# An antibody Fv against a MarR family regulator

The target, a DNA-binding MarR family transcriptional regulator from Actinomycetes: MVARGPDPTTERGDPSGARVLTEVVTRLRRALRTSIRSDDRWESLPMARVEVLLALREHQSVRVGELATLLQLAANTMSGLVQALVETGLVTRRSDPTDRRVALVGLTGAGRTQLADWERAHQQRIGDALGRLPAAEQATIREALPALDRLVEHLANPDTEVDG

The starting antibody Fv: VH: QVQLQQSGAELARPGASVKLSCKASGYTFTEYDINWVKQRTGQGLEWIGEIETWNGKTYYNEKFKGKATLTADKSSSTAYMQLSSLTSEDSAVYFCTRDDAFFLFFDDSFPYWGQGTLVTVSA VL: QAVVTQESALTTSPGETVTLTCRSSTGAVAAFYEVNWVQEKPDHLFTGLIGGMLKRLPGVPARFSGSLIGDKAALTITGAQTEDEAIYFCALSTLKSSVFGGGTKLTVL

Folding the sequences together gives this model.
């Protein structure tokens, strides 16, 4: 984010809204990262593992190749991450019934529990901060969440119509 | 373009202190953390620590606690490392490097490095 | 503190594929660490290659890729070039700390 001096021409559309949103999201990211770093329970939890667990909860049962595409990783890198998670008991891997040369990946009960514990800790930190806001501001943020979710969908799929 | 400009070489006596600087340009200083790394001649790299530039919070390698002190000045976009109680083992080149904090969940990386500052400790 | 081990030296030829590895004394790399790879060229010219999620950093040639092989991290150069002659360091990071390996000197003849 870069502060810009006065524009000698008239301000166009809503570029200041996009700039402000970008600045706020960036600052939120920094604050959340610092908060996570203050919790020793998660020091040895690599974000690649968290990203895989989140994807598997969202998509339930996924081919390794599809998971690699979703996370924009090379197939051999994804296979290594999946294998590490299988060995720690967080993920299962089994043959695809429609093509036995293809592996399907899903969460174990232990994987779901670890992700839920991670999420609960983060939700508590956010919830505590949110609770310190005036009630009207809390309501404003909550009401904005569906619109933010749709914005994310547009960023992920710039040429795809989003139902909402 | 991203640049990390480090201060010039230091000659110091044992027991003294030196303060090294790392001036950032080409990006918003408070959006990224600064890491410090030591390299002795013909040796590998040692991570010293990290400072979150937006709030001043620091993280140190246990080996360097008490030896290194990391600070940052937001108004000048400059990170600092002070080395205290110098010994000949502190003679090395010291680098600052910026992490890549592009995504919410990105871990540390080392994409951009300063040119290094040589510290020589001699009697 | 973890000991991070890399090959001390490797030799390859232009056009060949070479793989450098990085392991931790504390266990499987993928279970505990994020992996970074850094290149050092003469006169302390350091450049990041591979960052979080083992992705190539912006501007890094496509011949460089990061991966996990068994309990190790790996850097593969597919179609090595003479300018790839350098020292390559892996760094294994937790949320609050990083540890560098000893570096691999890659010679490209």
């Amino acid at each position: 984010m870069v502060a810009r001096g006065p524009d000698p021409t008239t301000e166009r559309g809503d570029p200041s809204g996009a700039r402000v949103l970008t600045e706020v999201v960036t600052r939120l990211r920094r604050a959340l990262r610092t908060s996570i770093r203050s919790d020793d329970r998660w020091e040895s939890l690599p974000m690649a593992r968290v990203e895989v667990l989140l994807a598997l909860r969202e998509h339930q049962s996924v081919r390794v190749g599809e998971l690699a595409t979703l996370l924009q990783l090379a197939a051999n890198t994804m296979s290594g991450l999946v294998q590490a998670l299988v060995e720690t008991g967080l993920v299962t891997r089994r043959s695809d019934p429609t093509d036995r040369r293809v592996a399907l990946v899903g969460l174990t009960g232990a994987g779901r529990t670890q992700l839920a514990d991670w999420e609960r800790a983060h939700q508590q930190r956010i919830g505590d901060a949110l609770g310190r806001l005036p009630a009207a501001e809390q309501a404003t943020i909550r009401e904005a969440l569906p619109a933010l979710d749709r914005l994310v969908e547009h960023l992920a799929n710039p040429d795809t119509e989003v139902d909402g | 373009q991203v640049q990390l400009q480090q201060s010039g070489a230091e000659l110091a006596r044992p027991g003294a202190s030196v303060k090294l600087s790392c001036k950032a340009s080409g990006y918003t200083f408070t959006e990224y953390d600064i890491n410090w790394v030591k390299q002795r001649t013909g040796q590998g790299l040692e991570w010293i620590g990290e400072i979150e530039t937006w709030n001043g919070k620091t993280y140190y390698n246990e080996k360097f606690k008490g030896k290194a002190t990391l600070t940052a000045d937001k108004s000048s976009s400059t990170a600092y490392m002070q080395l205290s109680s110098l010994t000949s083992e502190d003679s090395a080149v010291y680098f600052c490097t910026r992490d890549d904090a592009f995504f919410l969940f990105f871990d540390d990386s080392f994409p951009y490095w300063g040119q290094g500052t040589l510290v020589t400790v001699s009697a | 503190q973890a000991v991070v081990t890399q090959e001390s030296a490797l030799t390859t030829s232009p056009g060949e594929t070479v793989t450098l590895t990085c392991r931790s004394s504390t266990g499987a790399v993928a279970a505990f660490y994020e992996v970074n790879w850094v290149q050092e060229k003469p006169d302390h010219l350091f450049t990041g290659l591979i960052g979080g999620m083992l992705k190539r950093l912006p501007g890094v040639p496509a011949r460089f890729s990061g991966s996990l092989i068994g309990d190790k991290a790996a850097l593969t150069i597919t179609g090595a070039q003479t300018e790839d002659e350098a020292i390559y360091f892996c760094a294994l990071s937790t949320l609050k700390s990083s540890v560098f390996g000893g570096g691999t000197k890659l010679t490209v003849l």

The site was largely helical. Arg29, Arg30, Arg33 and Arg37 formed a basic stretch, while Ile36, Trp42, Met47, Val50 and Trp118 offered nonpolar surface. Glu51 and a loop bearing Gln72 and Leu73 also lay within the site.

Antibody residues are marked VH or VL and numbered sequentially along each chain; unmarked residues are the target's. Each round mutated the parent, the best design up to that point. All structures and effects came from computer prediction, and none was confirmed by experiment.

## The first and third loops

Round 1 combined VH p.Thr30Gln and VH p.Asp107Glu, and computed binding went down. Neither original residue had a steady contact. Of the longer replacements, the glutamine only grazed Arg30 and the glutamate found no partner. Meanwhile VH Trp54 lost its hydrogen bond to Thr34, and VH Leu104 came away from Arg29 and Leu32, so the cost may have been indirect.

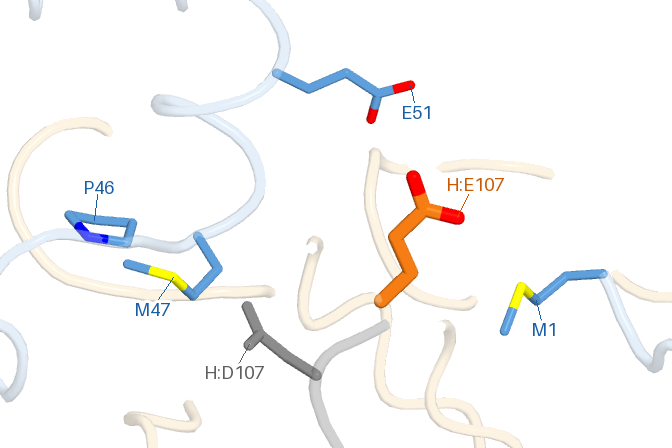
VH p.Asp107Glu with target Met1, Pro46, Met47 and Glu51; in the close-ups, old side chains are gray, new ones orange and target residues blue. Only one of the repeated predictions is pictured each time, with dashes for its possible hydrogen bonds; a bond that most other predictions lack is treated as absent in the text.

Round 2 paired VH p.Glu31Asn with VH p.Phe106Val. Computed binding went up, and this design became the parent. The asparagine rested against Thr26 as the glutamate had, suggesting that this contact needed no charge. At VH 106, a faint touch on Arg33 gave way to one on Met47, and VH Leu104 lost Leu32. These small shifts did not explain the gain.

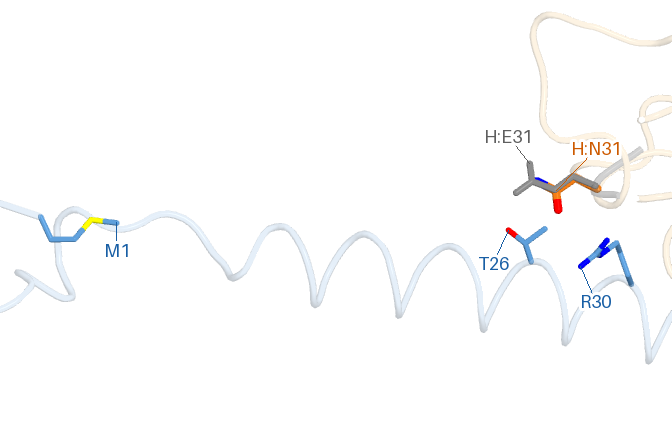
VH p.Glu31Asn with target Met1, Thr26 and Arg30.

In round 3, VL p.Phe32Met alone raised computed binding and was carried forward. The phenylalanine had skimmed Ser44, Pro46 and Arg49; the methionine skimmed only the first two. Elsewhere, VH Phe103 gained packing on Glu51, and VH Phe105 met Ile36 and hydrogen-bonded to Glu51 through its backbone, although VL Leu95 let go of Glu43. Replacing a rigid ring with a flexible chain may have let CDR-H3, the third heavy-chain loop, settle better.

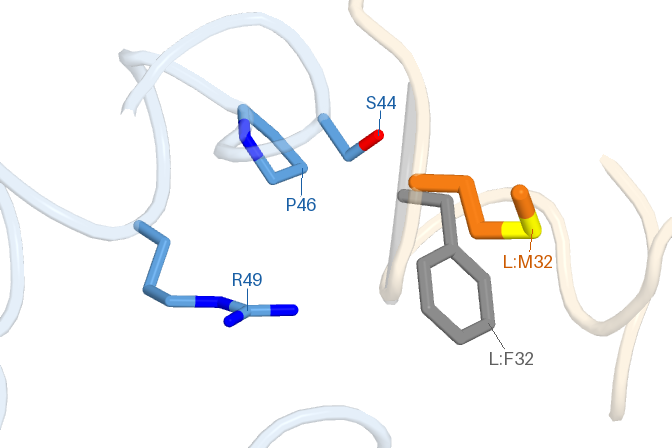
VL p.Phe32Met with target Ser44, Pro46 and Arg49.

Round 4 introduced VH p.Val106Glu and VL p.Lys55Thr, and computed binding fell. In the parent, VH Val106 now packed against Met47 and made a backbone hydrogen bond to Arg29. The glutamate retained only a weak touch on Met47, plausibly because a carboxylate suits that nonpolar neighbor poorly. The short threonine also lost the lysine's packing on Leu73, so either mutation could have been responsible.

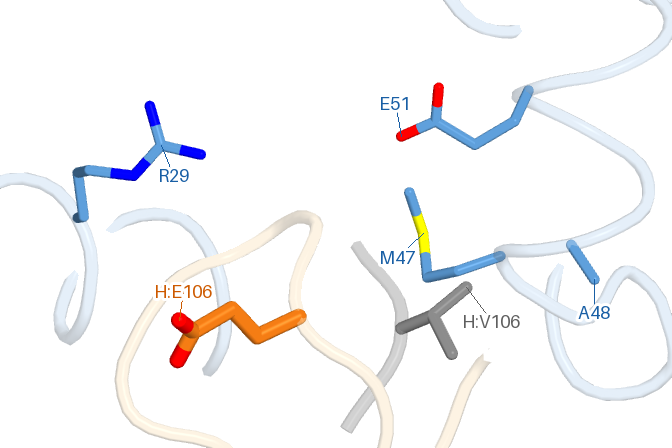
VH p.Val106Glu with target Arg29, Met47, Ala48 and Glu51.

## CDR-H3 and the surrounding loops

With VH p.Phe103Gly in round 5, computed binding stayed about level, and the parent was retained. Glycine gave up the ring's packing on Glu51 and Leu71 but kept the backbone hydrogen bond to Arg29, while VL Leu95 regained Glu43. The ring therefore appeared dispensable in this setting.

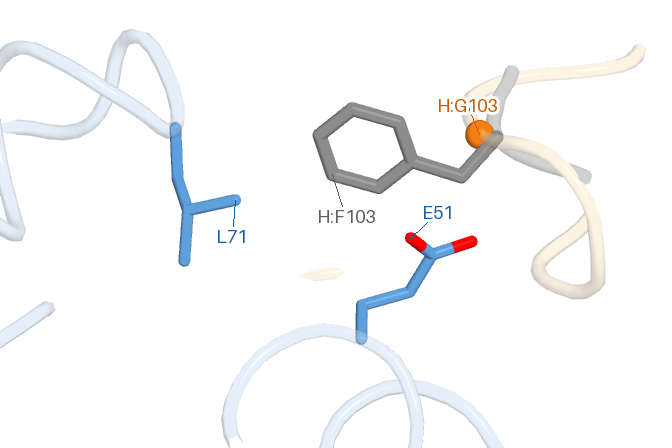
VH p.Phe103Gly with target Glu51 and Leu71.

Round 6 brought together VH p.Lys57Arg, VH p.Phe105Met, VH p.Asp107Trp and VL p.Tyr33Thr. Computed binding went down. VH Phe105 had nestled among Ile36, Met47, Val50, Trp118 and His122, whereas methionine merely brushed Glu51. VH Asp107, by now salt-bridged to Arg29, Arg30 and Arg33, became an uncharged tryptophan lying against Met47. The new arginine packed on Thr34, and VL 33 remained marginal. Losing both the aromatic anchor and the polar links to the arginines probably outweighed the new packing.

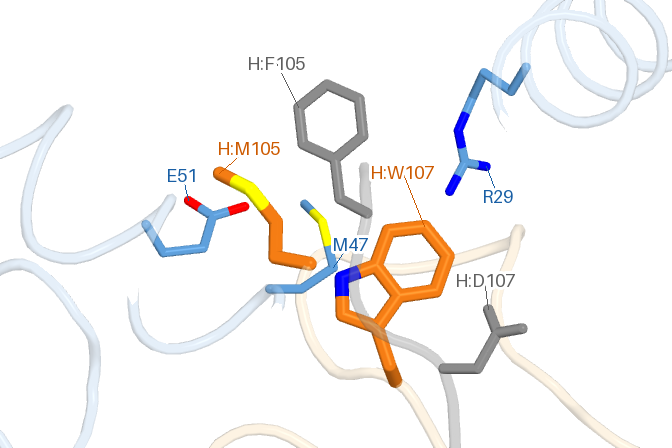
VH p.Phe105Met and VH p.Asp107Trp with target Arg29, Met47 and Glu51, the old binder laid onto the new pose.

Round 7 tested VL p.Thr94Ser alone, which lowered computed binding. The threonine had scarcely reached Glu43, yet the serine both packed against it and formed a hydrogen bond. Farther away, contacts rearranged: VH Asp99 lost its salt bridge to Arg30, and VH Phe102 replaced VH Ala101 against Arg29. A new local bond was thus no guarantee of a better interface overall.

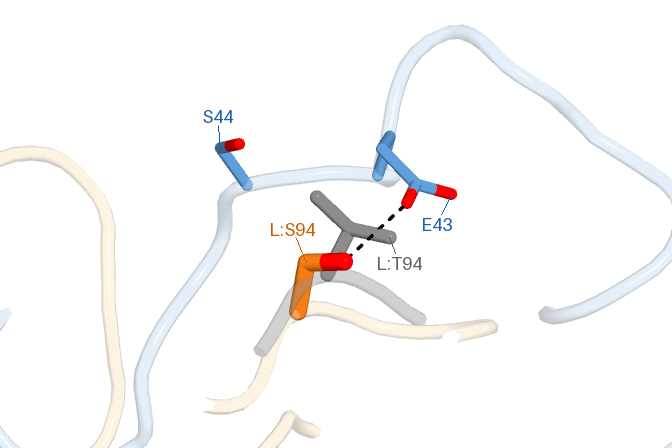
VL p.Thr94Ser with target Glu43 and Ser44.

In round 8, VH p.Phe103Ala and VL p.Thr94Leu sent computed binding sharply down. Unlike the earlier glycine, alanine lost the backbone bond to Arg29 along with the ring's packing, and VH Leu104 lost its own bond to that arginine. The leucine at VL 94 made no lasting contact. Since removing the ring had been tolerated, a shifted loop backbone or the VL mutation seemed a likelier cause.

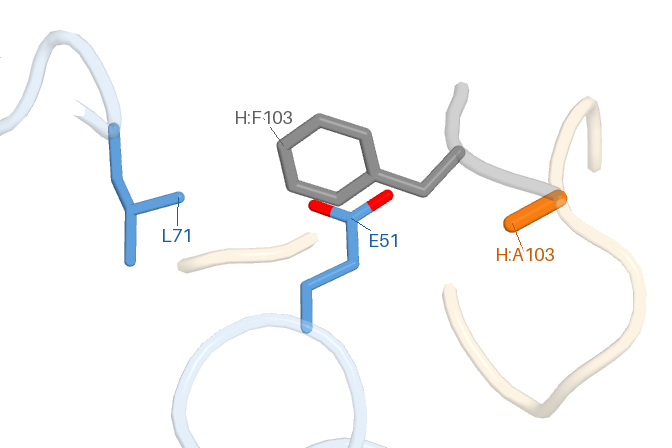
VH p.Phe103Ala with target Glu51 and Leu71.

Round 9 combined VH p.Asn55Leu with VH p.Phe103Leu, and computed binding declined. VH 55 lost its slight contact with Thr34. VH Leu103 only grazed Arg29, preserving neither the backbone bond nor the packing on Glu51 and Leu71, and VH Phe105 slipped off Ile36. Keeping a large nonpolar side chain had not been enough to hold the loop's contacts in this pair.

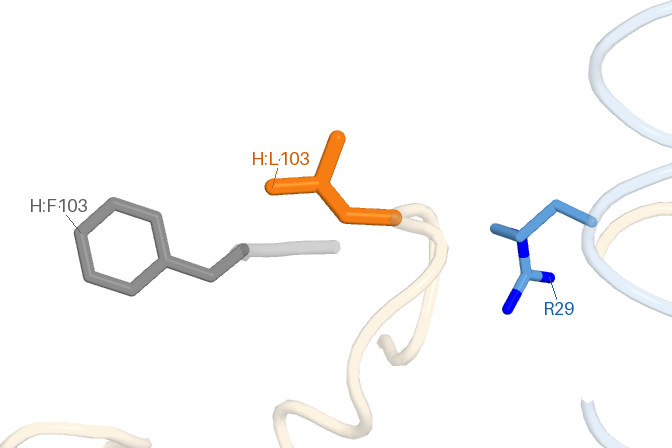
VH p.Phe103Leu with target Arg29, the old binder laid onto the new pose.

VL p.Tyr33Phe, in round 10, left computed binding essentially unchanged and was not kept. Both rings made only glancing contact with Pro46, so the hydroxyl apparently contributed little.

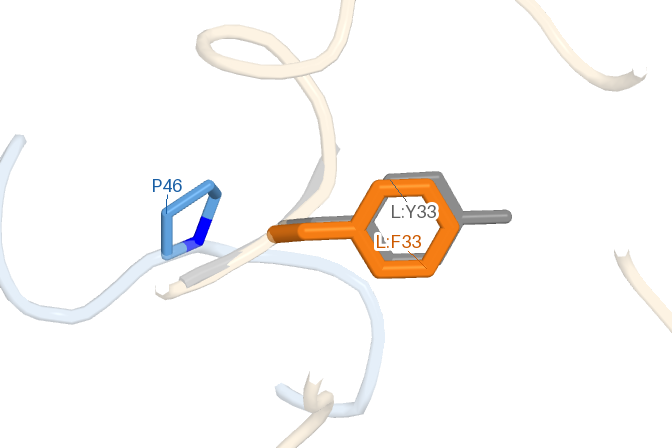
VL p.Tyr33Phe with target Pro46.

## The arginine stretch and the surface around Glu51

Round 11 introduced VH p.Trp54Asn, VH p.Ala101Pro, VH p.Phe102Gln and VH p.Asp107Asn. Computed binding rose, making this the new parent. The tryptophan had contacted Ala31 and Thr34; its smaller replacement packed on Arg30 and hydrogen-bonded to it. VH Asn107 exchanged the aspartate's salt bridges for a hydrogen bond to Arg29 while still lying against Arg33.

The proline kept the alanine's packing on Arg29 and may have stiffened the loop, while VH 102 remained peripheral. VH Thr30 gained a backbone bond to Arg30, and VH Val106 one to Glu51. No single mutation could be credited, but neutral amides, whose carbonyls accept hydrogen bonds, appeared to be workable partners for these arginines.

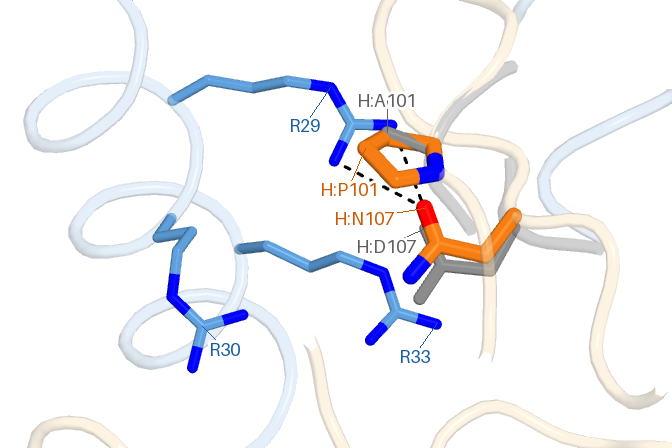
VH p.Asp107Asn and VH p.Ala101Pro with target Arg29, Arg30 and Arg33.

Round 12 exchanged side chains through VH p.Phe103Val and VH p.Val106Phe. Computed binding held roughly steady, and the parent stayed. VH Val103 packed on Met47 and Glu51 but lacked the backbone bond to Arg29. VH Phe106 spread over Leu45, Pro46, Met47, Val50 and Trp118 while leaving Ala48 and Glu51, and VH Phe105 lost Met47. The added ring seemed to redistribute packing more than improve it.

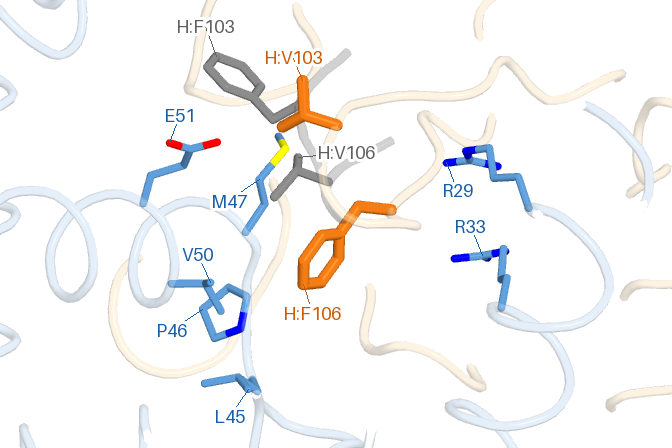
VH p.Val106Phe and VH p.Phe103Val with target Arg29, Arg33, Leu45, Pro46, Met47, Val50 and Glu51.

Round 13 combined VH p.Asn31Asp, VL p.Met53Phe, VL p.Lys55Asn and VL p.Leu57Phe, and computed binding dropped steeply. The aspartate stayed on Thr26 but lost the backbone bond to Arg30. VL Phe53 added Leu71 to the methionine's contacts, while VL 57 stayed out of reach. VL Asn55 lost the lysine's hydrogen bond to Gln72 and its packing on Leu73. VH Phe103 and VH Leu104 also left Glu51, perhaps crowded by the new ring at VL 53.

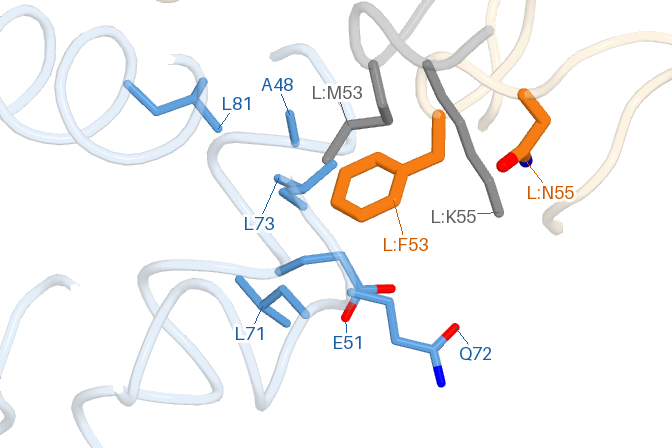
VL p.Met53Phe and VL p.Lys55Asn with target Ala48, Glu51, Leu71, Gln72, Leu73 and Leu81.

In round 14, VH p.Asp33Trp, VH p.Tyr59Trp, VH p.Phe103Gln and VL p.Met32Ile took computed binding far down. VH Asp33 had formed salt bridges with Arg30 and Arg37; tryptophan could only lean on Arg37, as did the new tryptophan at VH 59. The backbone bond from VH 103 moved from Arg29 to Arg33, and VL 32 remained marginal. Replacing a well-paired acid with bulk was a plausible cause, though it was not tested alone.

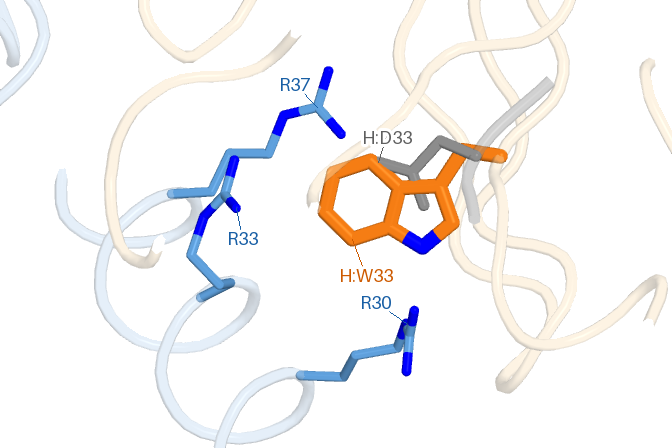
VH p.Asp33Trp with target Arg30, Arg33 and Arg37.

Round 15 paired the reversion VH p.Asn54Trp with VL p.Lys55Asn. Computed binding went down. The tryptophan covered Arg30, Ala31 and Thr34 but lacked the asparagine's hydrogen bond to Arg30. VL Asn55 lost the bond to Gln72 and barely reached Leu73. Both positions had given up a hydrogen bond, and the wider packing apparently did not compensate.

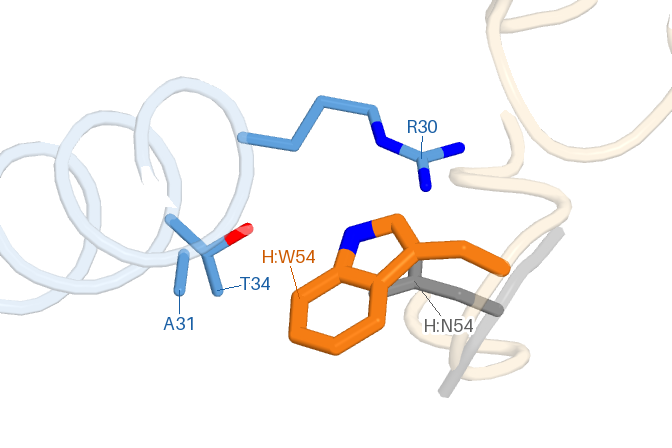
VH p.Asn54Trp with target Arg30, Ala31 and Thr34.

## What the target asked of a binder

The best design came from round 11. It carried VH p.Glu31Asn, p.Trp54Asn, p.Ala101Pro, p.Phe102Gln, p.Phe106Val and p.Asp107Asn, together with VL p.Phe32Met. Its computed binding was far above that of the start, and its interface was predicted with confidence.

Its sequence: VH: QVQLQQSGAELARPGASVKLSCKASGYTFTNYDINWVKQRTGQGLEWIGEIETNNGKTYYNEKFKGKATLTADKSSSTAYMQLSSLTSEDSAVYFCTRDDPQFLFVNDSFPYWGQGTLVTVSA VL: QAVVTQESALTTSPGETVTLTCRSSTGAVAAMYEVNWVQEKPDHLFTGLIGGMLKRLPGVPARFSGSLIGDKAALTITGAQTEDEAIYFCALSTLKSSVFGGGTKLTVL

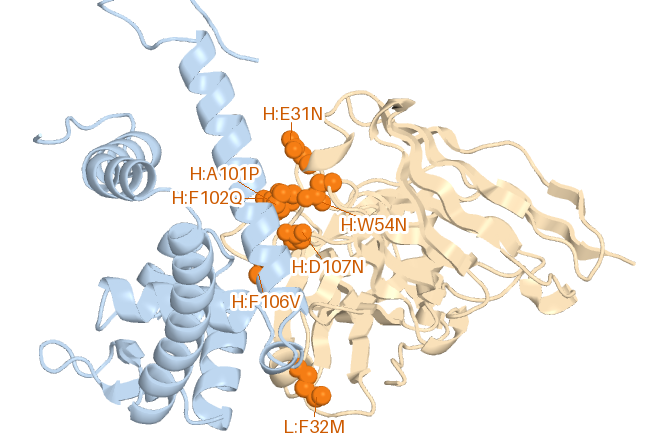
The whole final complex, with the target pale blue, the binder pale orange and side chains that differ from the start as orange spheres.

Along the basic stretch, the predictions favored a mix of acids and amides. VH Asp33, VH Glu50 and VH Glu52 paired with Arg37, the aspartate also reaching Arg30. Asparagines at VH 31, 54 and 107 met Thr26, Arg30 and Arg29, respectively.

In CDR-H3, they favored an aromatic ring at VH 105 against Ile36, Met47, Val50, Trp118 and His122, a nonpolar residue at VH 106, and a backbone placed to bond with Arg29 and Glu51. The ring at VH 103 mattered less.

On the light chain, they favored methionine over phenylalanine at VL 32, threonine over serine at VL 94, and a long lysine at VL 55 reaching Gln72 and Leu73. VL Met53 against Ala48, Glu51 and Leu73, VL Leu95 against Trp42, and VL Lys96 paired with Asp40 also supported the modelled interface.

The changes to avoid, judged from predictions for combined mutations, were tryptophan at VH 33 or 107, loss of the VH 105 ring, an acid at VH 106 and a shorter side chain at VL 55.